# Side-chain changes in a nanobody designed against proteasome assembly chaperone 2

A helix surface rich in alanine poses a chemical problem for a binder. Methyl groups offer little to grip, so recognition must be assembled from close nonpolar fit, hydrogen bonds to exposed backbone, and whatever charges lie nearby. Here such a surface belonged to proteasome assembly chaperone 2 from the flowering-plant group Pentapetalae (the sequence may represent only one domain), and the binder was a 121-residue nanobody. All structures and binding effects described here were computed rather than measured.

Target sequence: MEFILEDGKQLHEECSTLILPALCIGNVGQLAVDLLISSTGAERIGYLDDPCVLPCVGNDAYGPIPRGELALPLEAYDTSSNAWTLVQQRSLIVKGMTLEFAKHMADFAAASGKKQCCCAL

Starting nanobody: QVQLVESGGGLVQAGGSLRLSCAASGFTSTIKAMRWYRQAPGKEREWVAAIVTSSGATYYADSVKGRFTISRDNAKNTVYLQMNSLKPEDTAVYYCNVFAEDDDGNGEHYWGQGTQVTVSA

Residues are numbered sequentially along each chain, not by an antibody convention.

In the starting model, the nanobody's CDR2 loop lay against a target helix bearing Asp107, Phe108, Ala110 and Ala111, while CDR1 reached the helix backbone. CDR3 met the following loop at Gly113 and Lys115, and the framework contacted the target's N-terminal segment at Glu2, Phe3, Gln10, Leu11 and Glu13. Each variant was made from, and compared with, the best design so far, called the incumbent.

## Y59M and F99W

With Y59M in CDR2 and F99W in CDR3, predicted binding weakened sharply. The binder's Tyr59 had rested on target Asp107, Phe108 and Ala111 and hydrogen-bonded to the Phe108 backbone, while its Phe99 lay against target Gly113 and Lys115. Methionine lacks the ring and hydroxyl of tyrosine, and tryptophan needs more room than phenylalanine. The variant could not be placed reliably on the target, and either change might have been responsible.

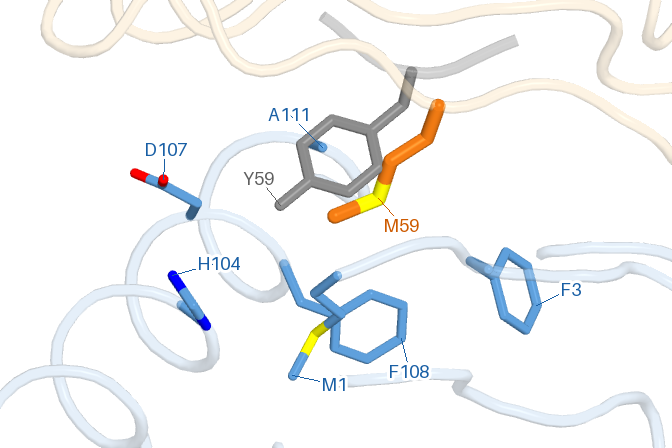
Y59M beside target Asp107, Phe108 and Ala111, with the old side chain in gray, the new one in orange and target residues in blue. Only one of the repeated predictions is pictured each time, with dashes for its possible hydrogen bonds; the text goes by what most predictions agree on, which may be fewer bonds.

## R35N and V52F

Combining R35N in CDR1 with V52F in CDR2 gave a computed affinity that seemed far below the incumbent's. The binder's Arg35 had hydrogen-bonded to the backbone of target Ala111, and its Val52 had fitted against target Asp107, Ala110 and Ala111. Asparagine might have fallen short, or the phenyl ring might have crowded the helix. No dependable complex emerged to distinguish these explanations.

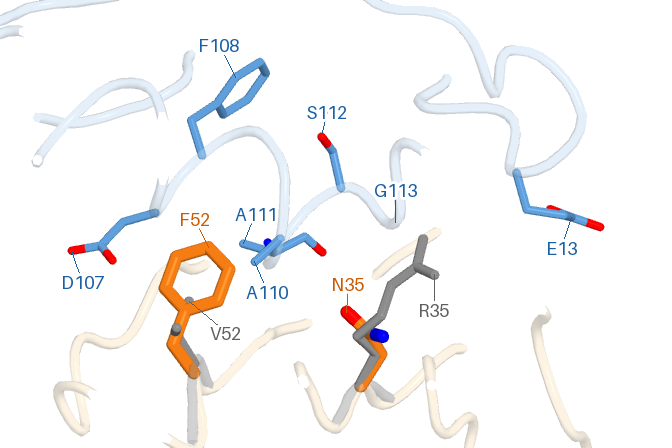
R35N and V52F laid onto the earlier pose, near target Asp107, Ala110 and Ala111.

## V52K and S55Y

The variant carrying V52K and S55Y, both in CDR2, was predicted to be a much worse binder than the incumbent. It put a charge in place of the nonpolar Val52 and a large ring in place of Ser55, which had hydrogen-bonded to target Asp107. Although lysine could in principle pair with that aspartate, no convincing binding mode appeared.

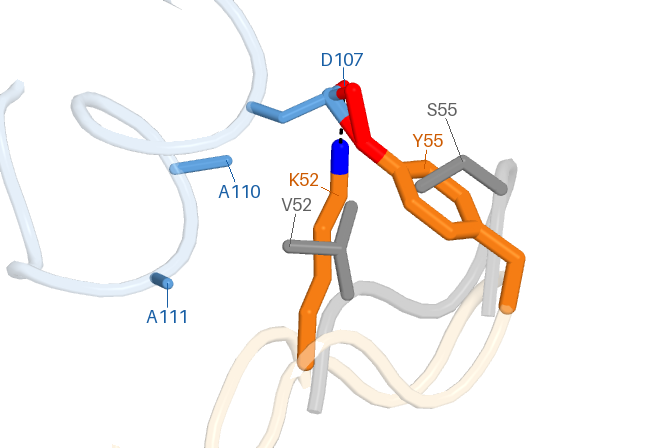
V52K and S55Y with target Asp107, Ala110 and Ala111.

## R35Y

Evaluating R35Y suggested much poorer predicted binding, and the nanobody's position became uncertain. Tyrosine can donate a hydrogen bond, but from the end of a rigid ring. It plausibly could not reproduce the approach that the long, flexible arginine had made to the backbone of target Ala111.

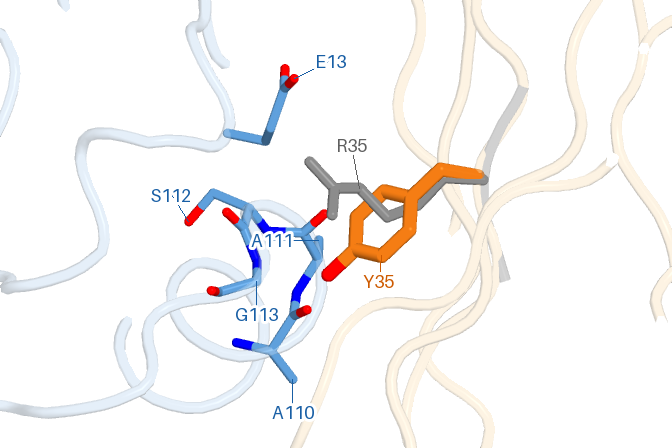
R35Y superimposed on the earlier pose, near target Glu13, Ala111 and Ser112.

## S55Y

By prediction, S55Y alone probably left the nanobody binding far less tightly, with no well-defined pose. Both side chains carry a hydroxyl, but tyrosine holds it several ångströms farther from the main chain. The short hydrogen-bonding reach from the binder's Ser55 to target Asp107 was presumably hard to match with so large a residue.

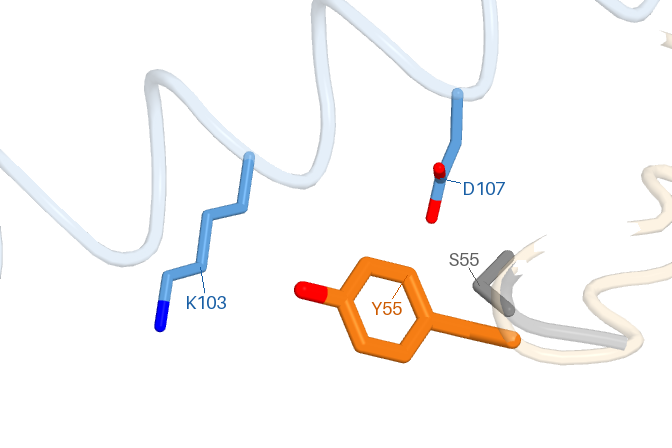
S55Y beside target Lys103 and Asp107.

## S55I and F99Y

Per the model, S55I together with F99Y probably impaired recognition severely. Isoleucine removed the hydroxyl that had bonded to target Asp107, while tyrosine added one to the ring facing target Gly113 and Lys115. Leaving a carboxylate unpartnered and burying a new polar group can each be costly, but without a trustworthy structure neither could be singled out.

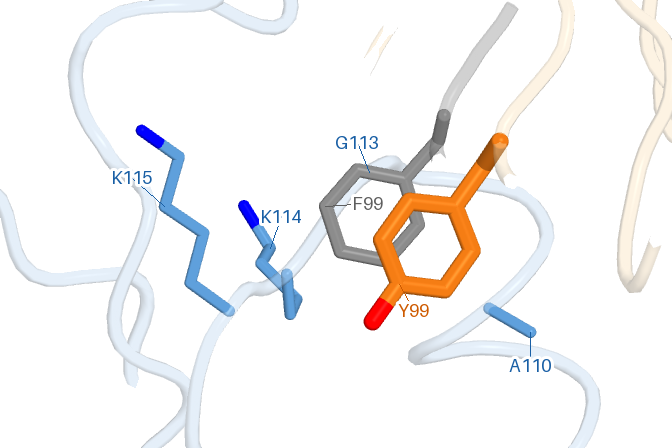
F99Y near target Ala110, Gly113 and Lys115.

## S55A and Y59W

With S55A and Y59W, modelled binding fell steeply, and no clear arrangement of the two chains was found. Alanine kept serine's small size but could not hydrogen-bond to target Asp107. Tryptophan kept an aromatic face but altered the shape and donor position with which the binder's Tyr59 had met target Phe108. The separate costs remained unknown.

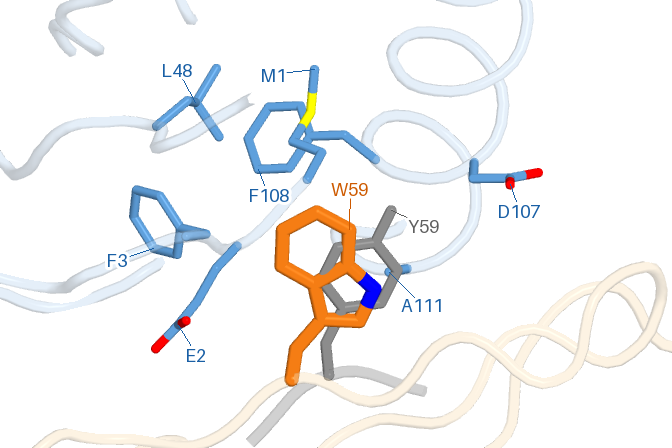
Y59W among target Phe3, Asp107, Phe108 and Ala111.

## V52N

The V52N variant's computed affinity appeared much lower than the incumbent's, and it lacked a credible docking position. Asparagine is close to valine in size, so bulk was an unlikely explanation. More probably, the methyl groups of target Ala110 and Ala111 offered its amide nothing to replace the water lost on binding.

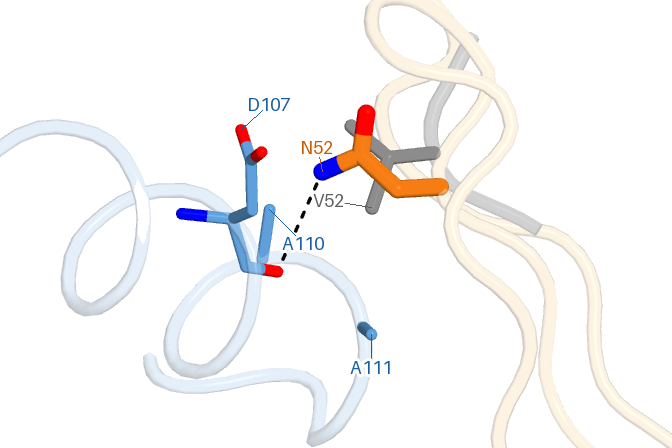
V52N facing target Asp107, Ala110 and Ala111.

## V52W

The V52W variant was predicted to be a far worse binder than the incumbent and could not be positioned with confidence. Tryptophan is largely nonpolar, so hydrophobicity alone was evidently insufficient. The binder's Val52 already touched the target helix, and an indole there likely had too little room.

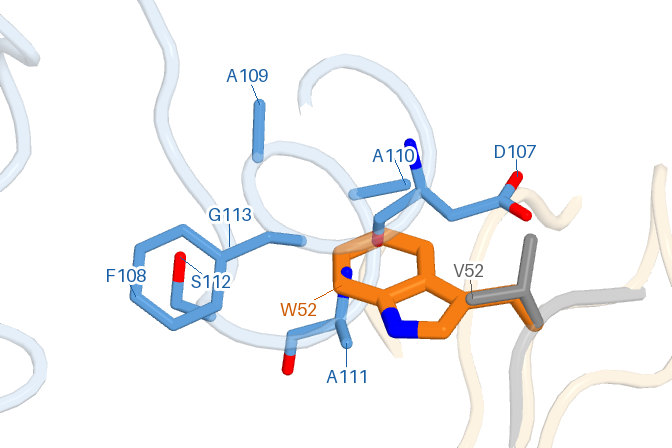
V52W laid onto the earlier pose, against the target helix from Asp107 to Ser112.

## V52K

Assessing V52K by itself pointed to much poorer predicted binding, again without a settled complex. Any attraction to target Asp107 apparently failed to repay placing a long, charged chain over Ala110 and Ala111. Together with the asparagine and tryptophan variants, this suggested that binder position 52 needed to be both compact and nonpolar.

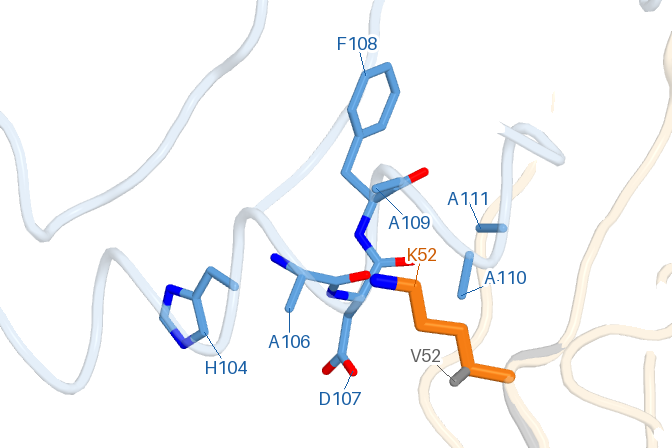
V52K superimposed on the earlier pose, near target His104, Asp107, Ala110 and Ala111.

## A33D and Y59H

A33D in CDR1 combined with Y59H probably left binding far weaker, according to the calculation, which produced no reliable pose. The binder's Ala33 had only grazed target Ala110 and Ala111, and aspartate brought a charge to that nonpolar patch. Histidine offered a smaller ring and shorter reach toward target Phe108 than tyrosine had. Their effects could not be separated.

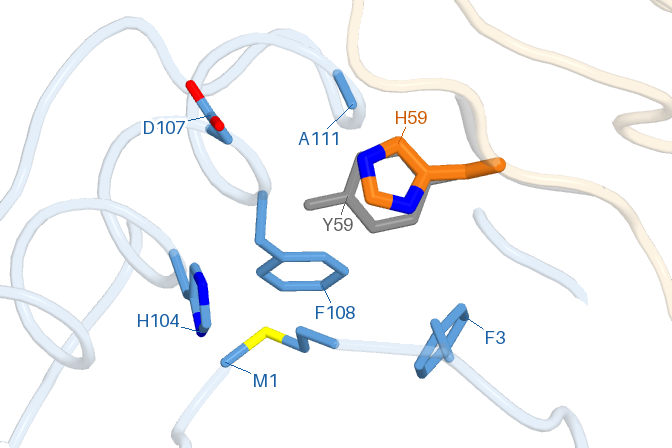
Y59H laid onto the earlier pose, near target Asp107, Phe108 and Ala111.

## H109Q

In the model, H109Q in CDR3 probably impaired recognition, though less drastically than the preceding changes. The binder's His109 had lain against target Gly113 and hydrogen-bonded to its backbone, whereas Gln109 merely brushed Gly113 and Glu13. The binder's Trp47 also lost contact with target Leu11.

There were gains: binder Ala33 and Phe99 settled against target Ala110, and binder Arg35 bonded to the backbone of target Ser112. These evidently did not compensate. Glycine leaves the backbone exposed, which may have suited a flat imidazole better than a flexible amide.

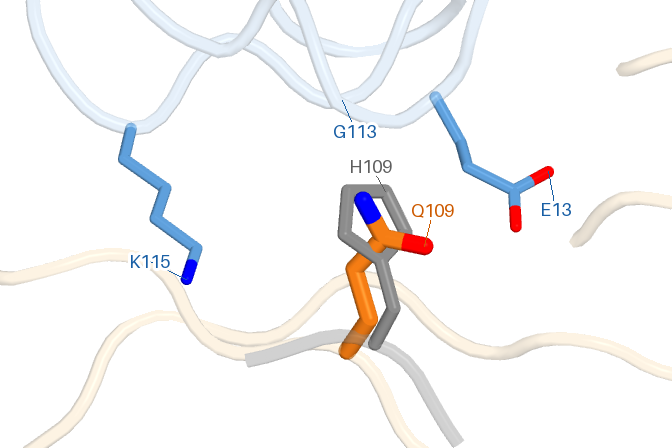
H109Q with target Glu13, Gly113 and Lys115.

## A33Q

With A33Q, predicted binding dropped drastically, and the model gave no dependable complex. The light touch of the binder's Ala33 on target Ala110 and Ala111 therefore did not imply space to fill. Glutamine, like the aspartate tried earlier, was probably too large or too polar for the gap.

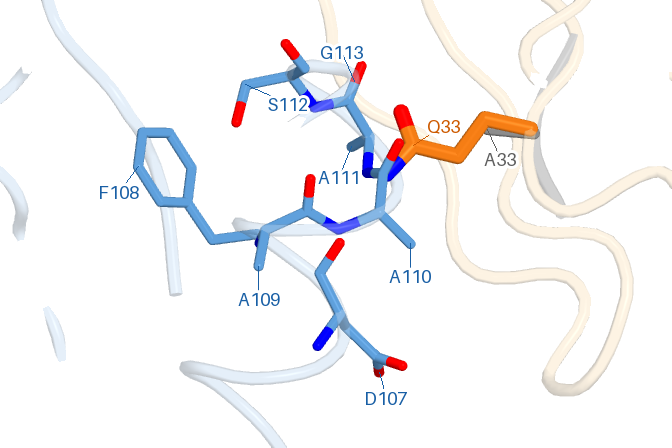
A33Q superimposed on the earlier pose, near target Ala110, Ala111 and Gly113.

## F99L

The F99L variant's computed affinity appeared higher than the incumbent's. The binder's Phe99 had contacted target Gly113 and Lys115; Leu99 kept Gly113 but exchanged Lys115 for Ala110. Binder Ala33 now also pressed on Ala110, while binder Arg35 lay against Gly113 and gained a hydrogen bond to the backbone of target Ser112.

The smaller, branched side chain may have let the nanobody seat more closely on the helix end. That reading was consistent with, though not established by, the paired variants carrying tryptophan or tyrosine here. The F99L variant became the incumbent.

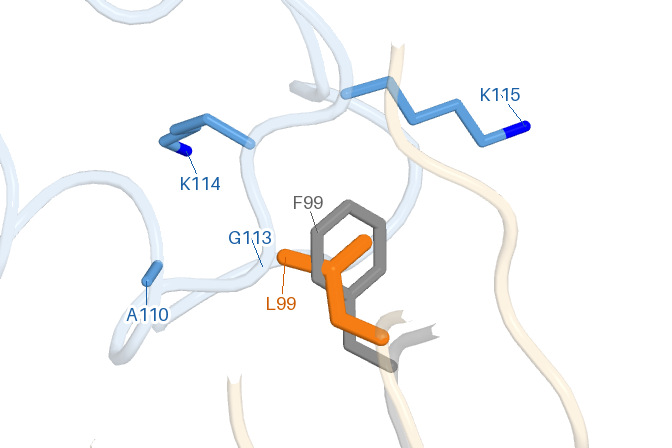
F99L beside target Ala110, Gly113 and Lys115.

## A50W and G107K

Adding A50W in CDR2 and G107K in CDR3 gave a variant predicted to be a better binder than the incumbent. The binder's Ala50 had touched only target Ala111, whereas Trp50 spanned Phe3, Leu11, Ala111 and Ser112, linking the helix to the N-terminal segment. The binder's Gly107 had formed a main-chain hydrogen bond with target Lys115, and Lys107 lay against that residue instead, presumably through its hydrocarbon portion, since like charges repel.

In the framework, binder Tyr37, Glu44 and Trp47 picked up contacts with target Glu13, Gln10 and Phe3, respectively. Binder Ala33, Arg35 and His109 gave up their respective packing against target Ala110, Gly113 and Lys115. Burial of the indole was an attractive explanation for the gain, but neither change was tested alone. Both were carried forward with F99L in the new incumbent.

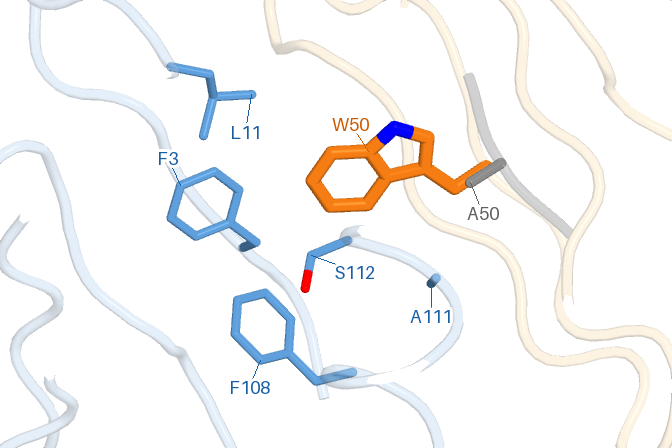
A50W among target Phe3, Leu11, Ala111 and Ser112.

## R35K

Evaluation of R35K indicated much poorer predicted binding, with no secure placement on the target. In this incumbent, the binder's Arg35 formed a salt bridge with target Glu13 as well as hydrogen bonds to the backbone of Ala111 and Ser112. Lysine preserved the charge, but its single amino group probably could not serve partners that the broad guanidinium group reached at once.

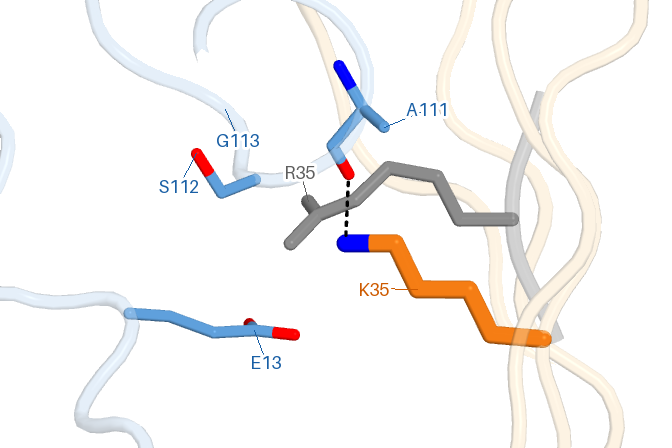
R35K with target Glu13, Ala111 and Ser112.

## R35Q and Y59K

R35Q paired with Y59K was calculated to leave the nanobody, in all likelihood, binding much less tightly. Glutamine could not form arginine's salt bridge with target Glu13. Lysine removed the binder's Tyr59 ring, which now rested on target Met1, Phe108 and Ala111 while still bonding to the Phe108 backbone. The complex was too uncertain to divide the loss between them.

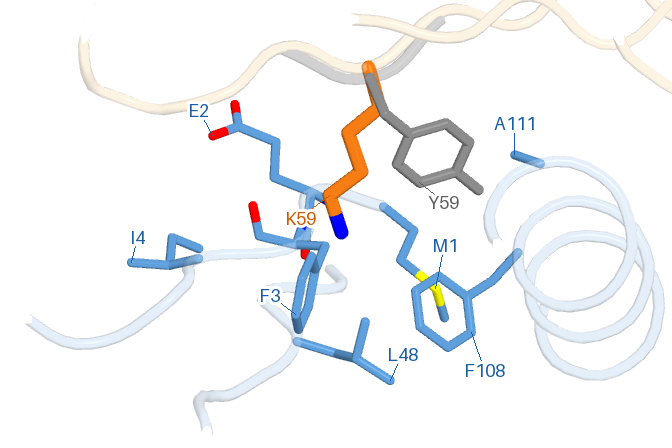
Y59K laid onto the earlier pose, near target Met1, Phe108 and Ala111.

## R35N

Per the model, R35N alone probably impaired recognition greatly, leaving no believable bound structure. Short, neutral asparagine was unlikely to bridge target Glu13 and the backbone of Ala111 and Ser112. Every replacement at binder position 35 had lacked arginine's combination of length, charge and multiple donors, which plausibly explained their shared outcome.

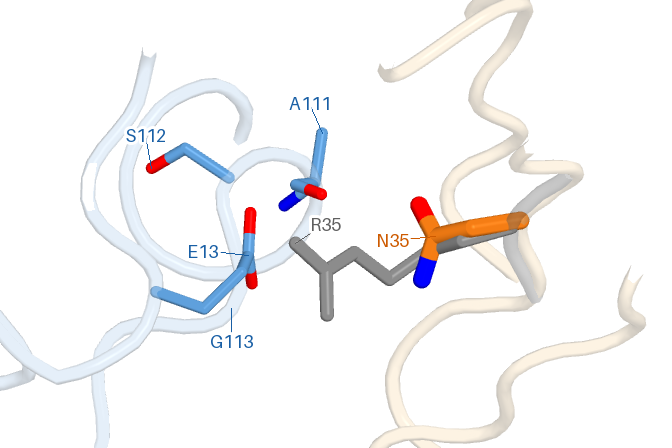
R35N superimposed on the earlier pose, near target Glu13, Ala111 and Ser112.

## The resulting design

The best design carried A50W, F99L and G107K. It was predicted to bind far better than the starting nanobody, with a confidently modelled interface.

Final sequence: QVQLVESGGGLVQAGGSLRLSCAASGFTSTIKAMRWYRQAPGKEREWVAWIVTSSGATYYADSVKGRFTISRDNAKNTVYLQMNSLKPEDTAVYYCNVLAEDDDGNKEHYWGQGTQVTVSA

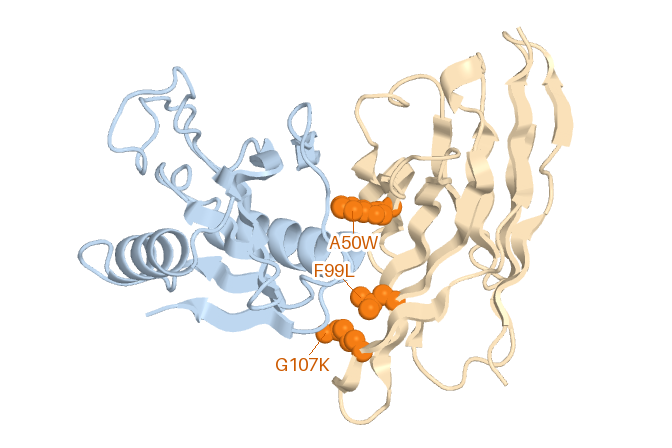
The whole final complex, with the target in pale blue, the binder in pale orange and the side chains that differ from the start as orange spheres.

## What the target asked of a binder

The predictions favored compact, nonpolar side chains over target Ala110 and Ala111, namely the binder's Ala33, Val52 and Leu99. Bulk appeared welcome at binder position 50, where tryptophan could extend to target Phe3 and Leu11 alongside binder Trp47, although its benefit was seen only together with Lys107.

Among polar contacts, they favored arginine at binder position 35 to join target Glu13 to the backbone at the helix end, and histidine at 109 against target Gly113. Serine at 55 suited target Asp107. Tyr59 also seemed worth keeping for its contact with target Phe108, though it was never changed alone. Salt bridges from binder Lys65 to target Glu2 and from binder Glu108 to target Lys115 completed the modelled interface but went untested.

The predictions argued against large or polar residues at binder positions 33 and 52, a bulky ring at 55, glutamine at 109, and every substitute tried for Arg35, even one that kept its charge.